# Fitting a nanobody to a nonpolar patch with an acidic rim

The site considered here poses a mixed chemical problem. Nonpolar side chains from strands, helices and loops lie alongside several glutamates and an aspartate. A binder has to cover the greasy surface while leaving those carboxylates with water or with polar partners of its own.

The target is subunit IIA of a PTS glucitol/sorbitol transporter from Bacillales, or possibly one domain of it. The binder is a 124-residue nanobody (VHH).

Target sequence: MKSIVTQIGEMALQFEDERVIVFFGPKAPKELRDISIIHESEVAFDGTLLQPNHHLLFGDQVYNITLVGTEAASNFAELGHISVYFSEPPVEILPGAVYVQPYRWPKLELGMTIEIR

Starting design: QLQLVESGGGLVQAGGSLRLSCTASGRPIYMGWFRQGPGKEREFVASIFVVSGSTYYADSVKGRFTISRDNAKNTLYLQMNSLKSEDTAVYYCAKSLAINIKAPYLTESYVDVWGKGTRVTVSS

Modelled complex:
């Protein structure tokens, strides 16, 4: 699954202390665009690869998926939506969450590829 | 570490008014108020989407309660007017960094952090 960053919301990268980045596809509600990384794919979004021990890539920055919320795959398929946490997951995670390692805050820019494999 | 600190609860006569406040640490996406009355389950009262200021209210409080936020102070308010005995409850401030694409408001299963609660008692 590959997509490209097409918009970076004004506040999207301001949650470093909270360790979360929000992603949405082009159908994102307009209220949510300011807090989101908008990405697009030529094919329909497919959340089936959002699984523990699969990888999330931002350009050449590689992250291992450690835990996936129960609604993450369906949210991703429907709207390209996931909330990616760069932190140790709590005992119970929110339904739309995707936790990754390392906890290194990524660099994200327009035109960068996003890949799940 | 995220914290929520409520204040403003107390005893008030029916028909009166009260304003609750809640100061948050950290940057929320949603904030809201829930309440738990005697012998009842906790229920949604009101929420605000921090970025746009869009608000949502439970039917039982529409027209009487107003949620608002002071961005400079990172403080959430609940103005409660025309109070009824049914409004007697512990009121909880809540926040979230998560988005429920199935609801336009903060739902309980999406709350990240709860406040300790502030008691509101509405006397006859």
């Amino acid at each position: 699954m590959k997509s490209i960053v097409t918009q970076i919301g004004e506040m999207a990268l301001q949650f470093e202390d909270e360790r979360v980045i929000v992603f949405f596809g082009p159908k994102a509600p307009k209220e949510l665009r300011d807090i989101s990384i908008i990405h697009e794919s030529e094919v329909a979004f497919d959340g089936t690869l959002l699984q523990p021990n699969h990888h999330l890539l931002f350009g050449d920055q590689v992250y291992n998926i450690t835990l996936v919320g129960t609604e993450a795959a369906s949210n991703f398929a429907e709207l390209g939506h996931i909330s990616v946490y760069f932190s140790e997951p709590p005992v119970e995670i929110l339904p739309g969450a995707v936790y990754v390692q390392p906890y290194r805050w990524p660099k994200l820019e327009l035109g960068m590829t996003i890949e799940i494999r | 570490q995220l914290q929520l600190v409520e204040s403003g609860g107390g005893l008030v006569q029916a028909g009166g008014s009260l304003r609750l406040s809640c100061t948050a640490s950290g940057r929320p996406i949603y904030m809201g108020w829930f309440r738990q009355g005697p012998g009842k389950e906790r229920e949604f009262v009101a929420s605000i989407f921090v970025v746009s200021g869009s608000t949502y209210y439970a039917d039982s409080v529409k027209g009487r309660f107003t949620i608002s936020r002071d961005n400079a102070k990172n403080t959430l308010y609940l103005q409660m007017n025309s109070l009824k005995s049914e409004d007697t409850a512990v009121y909880y401030c809540a926040k979230s960094l998560a988005i429920n694409i199935k609801a336009p408001y903060l739902t309980e299963s999406y709350v990240d952090v709860w406040g300790k609660g502030t008691r509101v008692t509405v006397s006859s």

Numbering runs sequentially along each chain and follows no antibody scheme. Nothing here is measured in a lab: the structures are predicted, and each effect is judged from the computed interface.

In the starting model, binder Arg27, Ile29 and Leu97 gather around target Phe15, while binder Phe49 and Ser54 meet target Glu31. Binder Ile99 and Ile101 both touch target His81, and binder Ala98 and Asp112 rest against target Leu94. Each round edits the best design so far and is compared with it.

## Round 1: V51T

The predicted effect of V51T on binding is downward. Binder Val51 only grazes target Met11, Asp34 and Ile35, yet with threonine the complex has no reliable modelled arrangement. Threonine keeps valine's shape but swaps a methyl for a hydroxyl, which may sit poorly near methionine and isoleucine. The starting design stays.

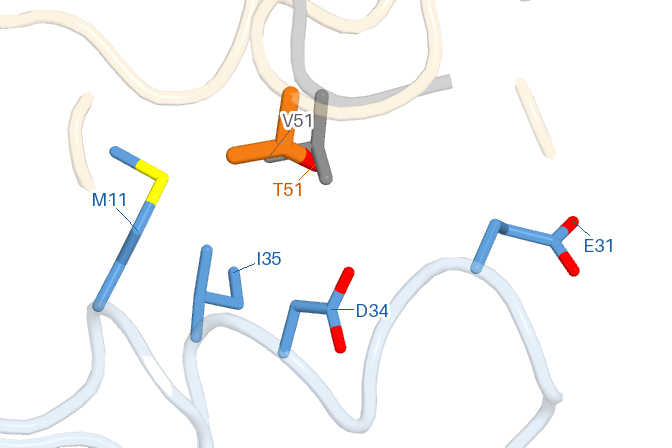
V51T, with the old side chain in gray, the new one in orange, and target Met11, Glu31, Asp34 and Ile35 in blue. Dashes in these pictures mark polar contacts in a single prediction; a bond that most other predictions lack is treated as absent in the text.

## Round 2: I29V

The I29V variant is predicted to lose affinity for the target. Binder Ile29 lies against target Phe15 and Ile35, and the valine variant cannot be placed with confidence. Valine is just one carbon smaller, so the full reach of isoleucine may be needed to span these nonpolar neighbours. Ile29 is kept.

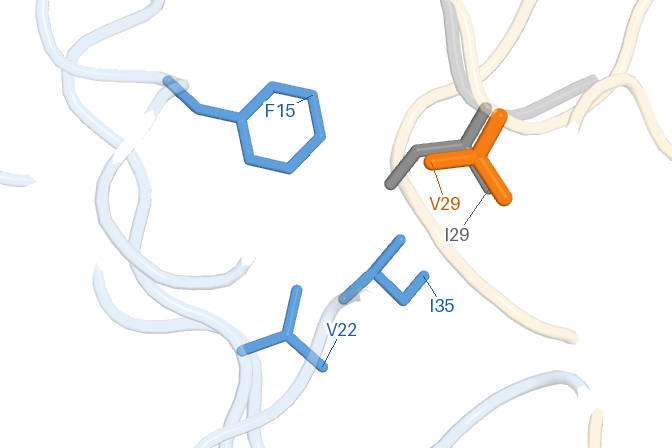
I29V with target Phe15, Val22 and Ile35.

## Round 3: F49R

In the model, the F49R variant seems to bind about as strongly as the best design so far. Binder Phe49 covers target Glu31, Leu32 and Ile35. Arginine still touches the first two and forms a salt bridge with Glu31, while binder Val51 takes up the contact with Ile35.

Elsewhere, the salt bridge from binder Lys102 to target Glu71 disappears. Gains and losses plausibly cancel, especially as a new ion pair must pay for the water it displaces. Phe49 stays.

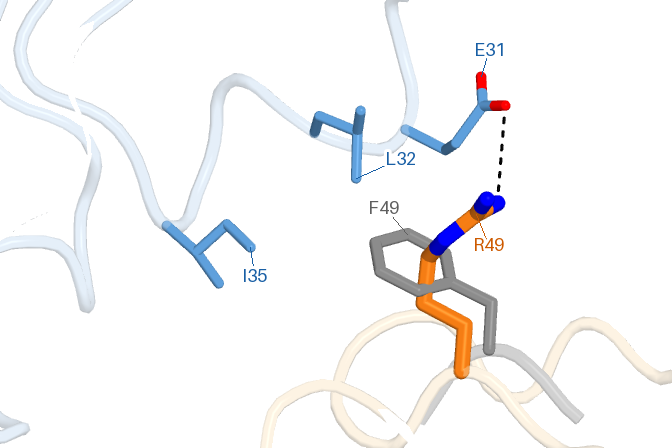
F49R with target Glu31, Leu32 and Ile35.

## Round 4: I99S

For I99S, predicted binding moves downward. Binder Ile99 nestles against target Leu32 and His81, whereas the serine variant yields no trustworthy pose. A short, polar side chain probably leaves this nonpolar surface poorly covered. The edit is dropped.

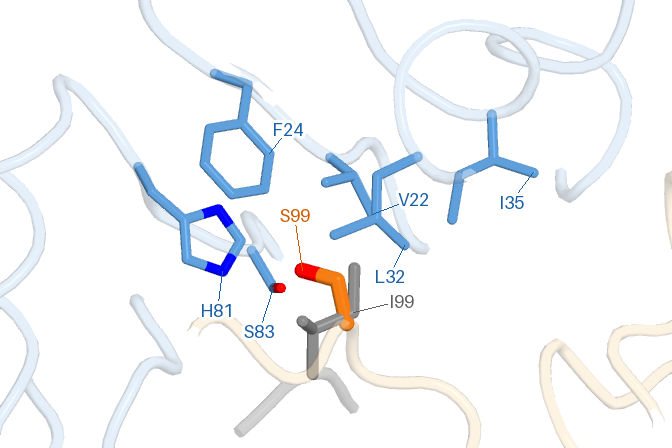
I99S with target Val22, Phe24, Leu32, Ile35, His81 and Ser83.

## Round 5: D112E

The D112E variant is expected to gain affinity. Binder residue 112 leans on target Leu94 both before and after the edit. Elsewhere, binder Ser52 gains a hydrogen bond to target Glu31, binder Arg27 leaves target Met11, and binder Lys102 loses its salt bridge to target Glu71.

Glutamate keeps the charge and adds a methylene, which may let it touch the leucine while holding its carboxylate farther away. The D112E variant becomes the best design so far.

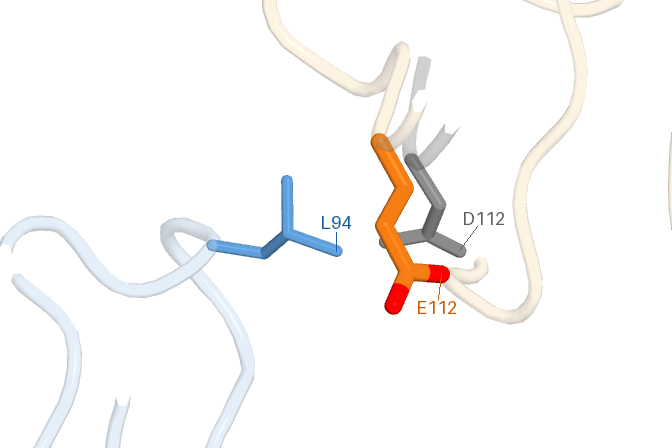
D112E beside target Leu94.

## Round 6: V51Y, S96V and I101N

With V51Y, S96V and I101N together, modelled binding seems far weaker than in the best design so far. Beforehand, binder Val51 touches target Met11, binder Ser96 brushes target Leu94, and binder Ile101 sits among target Phe24, Asn75, Leu79 and His81. Afterwards, no dependable pose emerges.

Putting a polar amide against phenylalanine and leucine could be costly, and tyrosine could crowd position 51, but the effects cannot be separated. None of these edits is kept.

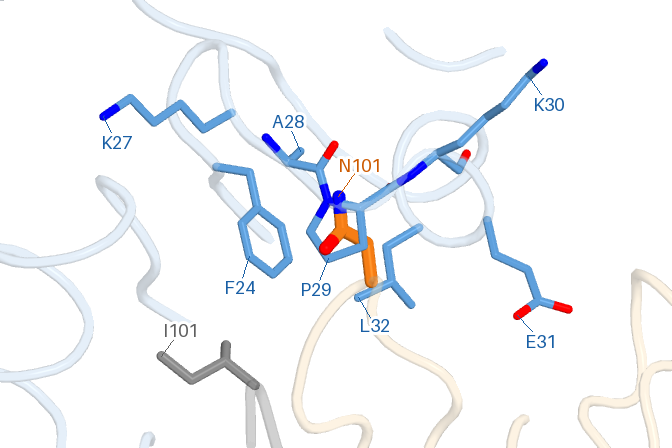
I101N, with the variant laid onto the earlier design's pose, near target Phe24 and the stretch from Lys27 to Leu32.

## Round 7: G26Y

G26Y sends predicted binding downward. Binder Gly26 makes only glancing contact with target Glu18, and the tyrosine variant's position on the target is uncertain. The ring may lack room, or the loop may need a backbone shape that glycine adopts easily. Gly26 remains.

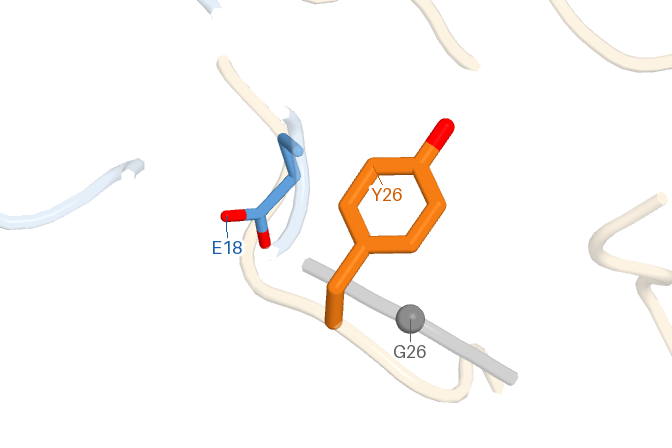
G26Y beside target Glu18.

## Round 8: P28A

The P28A variant is predicted to gain a great deal of affinity. Neither proline nor alanine at binder position 28 holds a consistent contact with the target, so contacts do not explain the result. One possibility is that removing proline's backbone constraint helps the neighbouring binder Arg27 and Ile29 settle. P28A is carried forward with D112E.

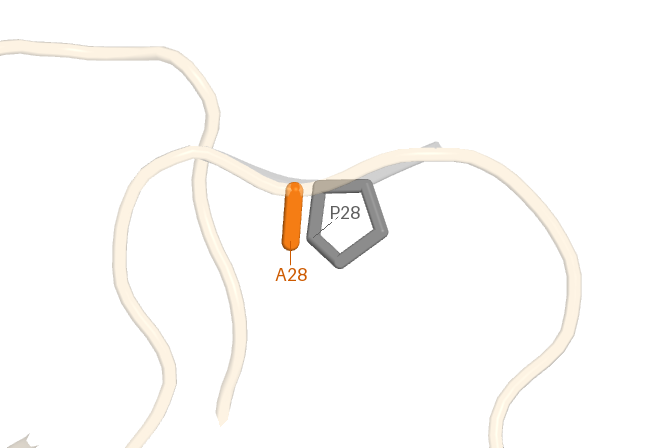
P28A, with no target residue close enough to be drawn.

## Round 9: I101V

The I101V variant appears, by prediction, to bind about as strongly as the best design so far. Binder Ile101 now contacts target Phe24, Asn75, Glu78, Leu79 and His81. Valine gives up the polar Asn75 and Glu78 but retains the rest, which suggests that Phe24, Leu79 and His81 are the partners that matter. Ile101 stays.

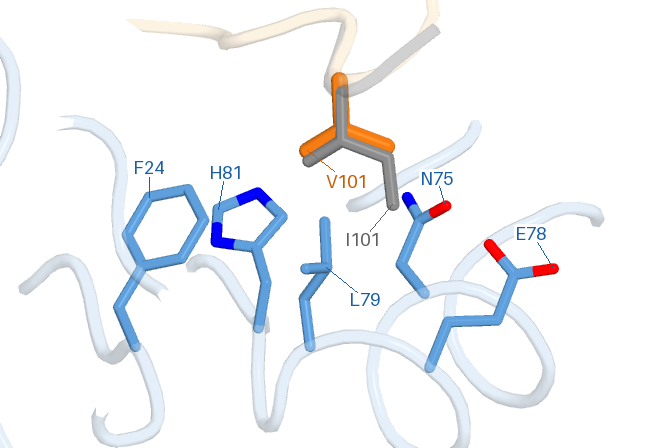
I101V with target Phe24, Asn75, Glu78, Leu79 and His81.

## Round 10: I101W

For I101W, the direction of computed binding is steeply downward. The binder's tryptophan touches target Asn75, Glu78 and Leu79 and hydrogen-bonds to Asn75, but loses isoleucine's contacts with target Phe24 and His81. The bond from binder Ser52 to target Glu31 also goes.

This complements the valine result. The indole is probably too bulky to sit against Phe24 and His81, and a new hydrogen bond does not make up for that. The edit is set aside.

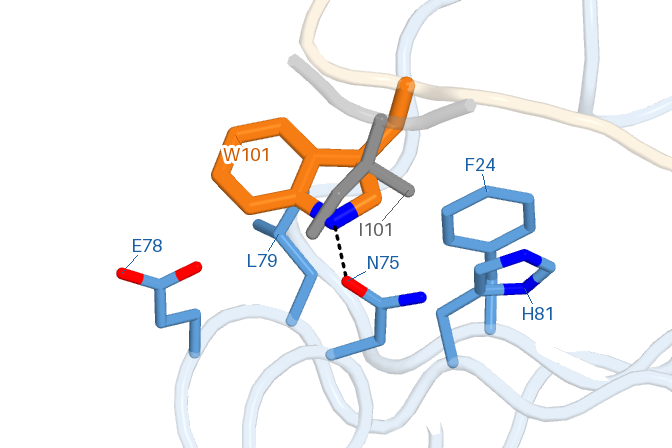
I101W with target Phe24, Asn75, Glu78, Leu79 and His81.

## Round 11: I99L

The I99L variant is expected to lose a great deal of affinity. In the best design so far, binder Ile99 reaches target Val22, Phe24, Leu32 and His81. Leucine keeps the last two and picks up target Ile35, but misses Val22 and Phe24.

Hydrogen bonds from binder Ser52 and Ser54 to target Glu31 vanish. At target Glu71, a salt bridge from binder Lys102 replaces a hydrogen bond from binder Tyr110. Since leucine and isoleucine are isomers, the likely cause is shape: moving the branch point changes which surface is covered. Ile99 is retained.

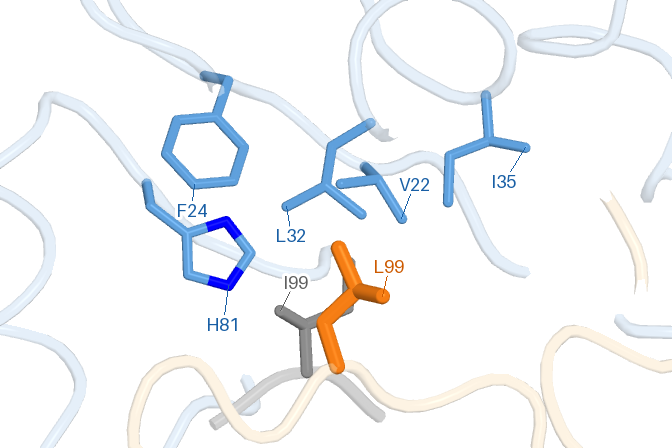
I99L with target Val22, Phe24, Leu32, Ile35 and His81.

## Round 12: I99P

It seems from the model that the I99P variant binds about as strongly as the best design so far. The binder's proline keeps target Val22, Leu32 and His81, trading Phe24 for Ile35. Binder Lys102 pairs with target Glu71 and binder Tyr110 meets target Leu94, while binder Leu97 leaves target Phe15.

The serine bonds to target Glu31 vanish here too, so their loss alone is unlikely to explain the leucine result. A compact nonpolar residue that reaches target Val22 may be what this position needs. With no gain, Ile99 stays.

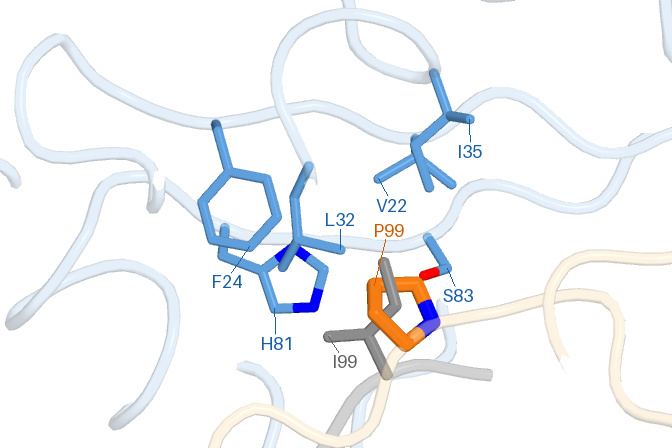
I99P with target Val22, Phe24, Leu32, Ile35, His81 and Ser83.

## Round 13: F49L

The predicted effect of F49L on binding is upward. Both side chains at binder position 49 lie on target Glu31 and Leu32. With leucine, binder Val51 gains contact with target Ile35, although binder Tyr110 loses its hydrogen bond to target Glu71.

Arginine also brought Val51 onto Ile35, without benefit, so that contact is an incomplete explanation. A smaller aliphatic group may simply fit this helix better. F49L is carried forward.

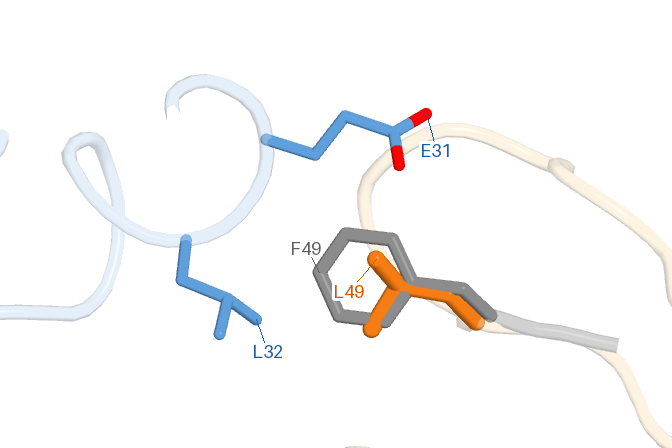
F49L with target Glu31 and Leu32.

## Round 14: R27Q

The R27Q variant is predicted to keep the affinity of the best design so far. Like binder Arg27, glutamine hydrogen-bonds to the backbone of target Gln14, lies along target Phe15 and Glu18, and bonds to Glu18 through its own backbone. It also adds a hydrogen bond to Glu18. The positive charge therefore looks dispensable, even beside a glutamate. Arg27 remains.

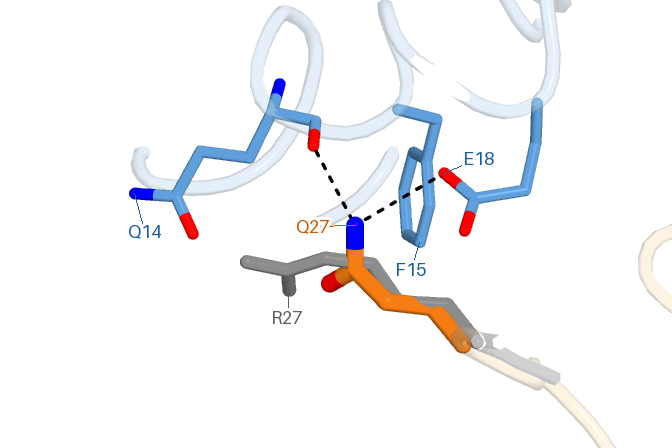
R27Q with target Gln14, Phe15 and Glu18.

## Round 15: A98V, A103V and P104D

The variant with A98V, A103V and P104D seems, as modelled, to bind more strongly than the best design so far. Binder Ala98 touches only target Leu94, whereas valine extends to target Tyr85 and Gly96 as well. Binder positions 103 and 104 make no lasting target contact before or after.

Elsewhere, binder Arg27 settles against target Gln14, binder Tyr110 touches and hydrogen-bonds to target Glu71, and binder Ile101 leaves target Glu78. Wider coverage by Val98 is a plausible contributor, but the other edits could reshape the loop, so the credit belongs to the set. All three are kept.

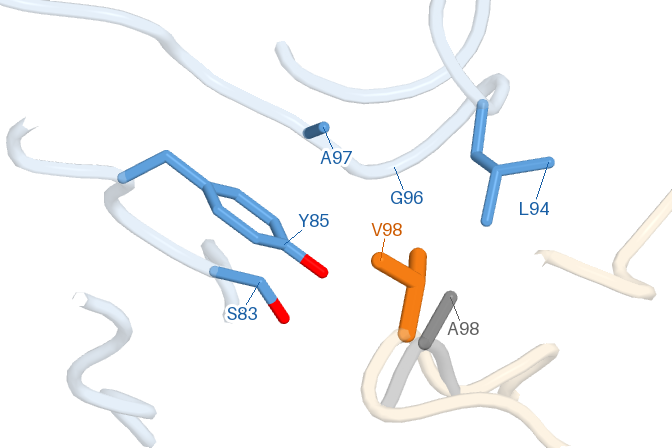
A98V with target Ser83, Tyr85, Leu94, Gly96 and Ala97.

## Round 16: R27Y, I29P and E112P

With R27Y, I29P and E112P, predicted binding moves sharply downward. Before the edits, binder Arg27 engages target Gln14, Phe15 and Glu18, and binder Ile29 spans target Phe15 and Ile35. Binder Glu112 rests on target Leu94 and hydrogen-bonds to target Tyr85.

The variant has no reliable placement. The prolines may distort their loops, and tyrosine may not reproduce arginine's contacts, but no single edit can be blamed. All three are dropped.

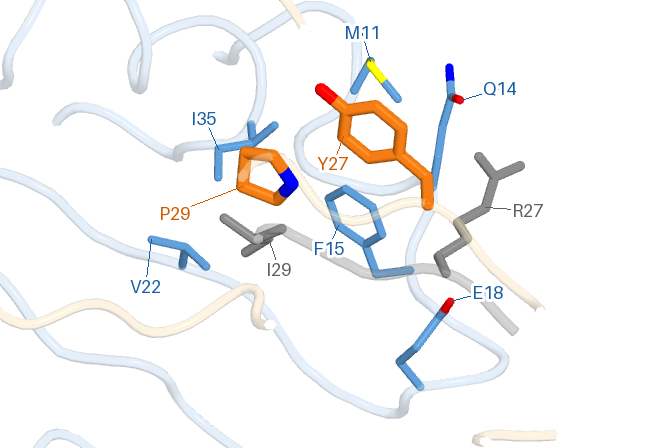
R27Y and I29P with target Met11, Gln14, Phe15, Glu18, Val22 and Ile35.

## The resulting design

The best design overall comes from round 15 and carries P28A, F49L, A98V, A103V, P104D and D112E. It is predicted to bind far better than the start, and its interface is modelled with confidence.

Final sequence: QLQLVESGGGLVQAGGSLRLSCTASGRAIYMGWFRQGPGKEREFVASILVVSGSTYYADSVKGRFTISRDNAKNTLYLQMNSLKSEDTAVYYCAKSLVINIKVDYLTESYVEVWGKGTRVTVSS

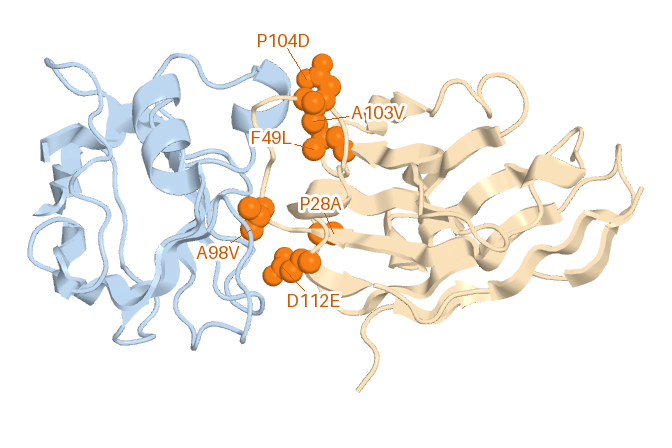
The whole final complex, with the target in pale blue, the binder in pale orange, and side chains that differ from the start as orange spheres.

## What this target wants from a binder

At the centre, the predictions favor compact nonpolar side chains. Binder position 99 suits isoleucine or proline against target Val22, Leu32 and His81. Position 101 suits isoleucine or valine against target Phe24, Leu79 and His81. Around them, the models prefer binder Ile29 on target Phe15 and Ile35, binder Leu49 on target Glu31 and Leu32, and binder Val51 by target Met11 and Ile35.

At the rim, the favored design offers polar partners: binder Ser52 and Ser54 for target Glu31, binder Tyr110 for target Glu71, and binder Lys102 for target Glu78, though none is tested by its own edit. Arginine or glutamine serves at binder position 27, and glutamate is preferred to aspartate at 112. The predictions also favor alanine over proline at binder position 28, and Val98, Val103 and Asp104 as a group.

They disfavor serine or leucine at binder position 99, tryptophan at 101, valine at 29, threonine at 51 and tyrosine at 26. In these models, a close nonpolar fit appears to count for more than an added salt bridge or hydrogen bond.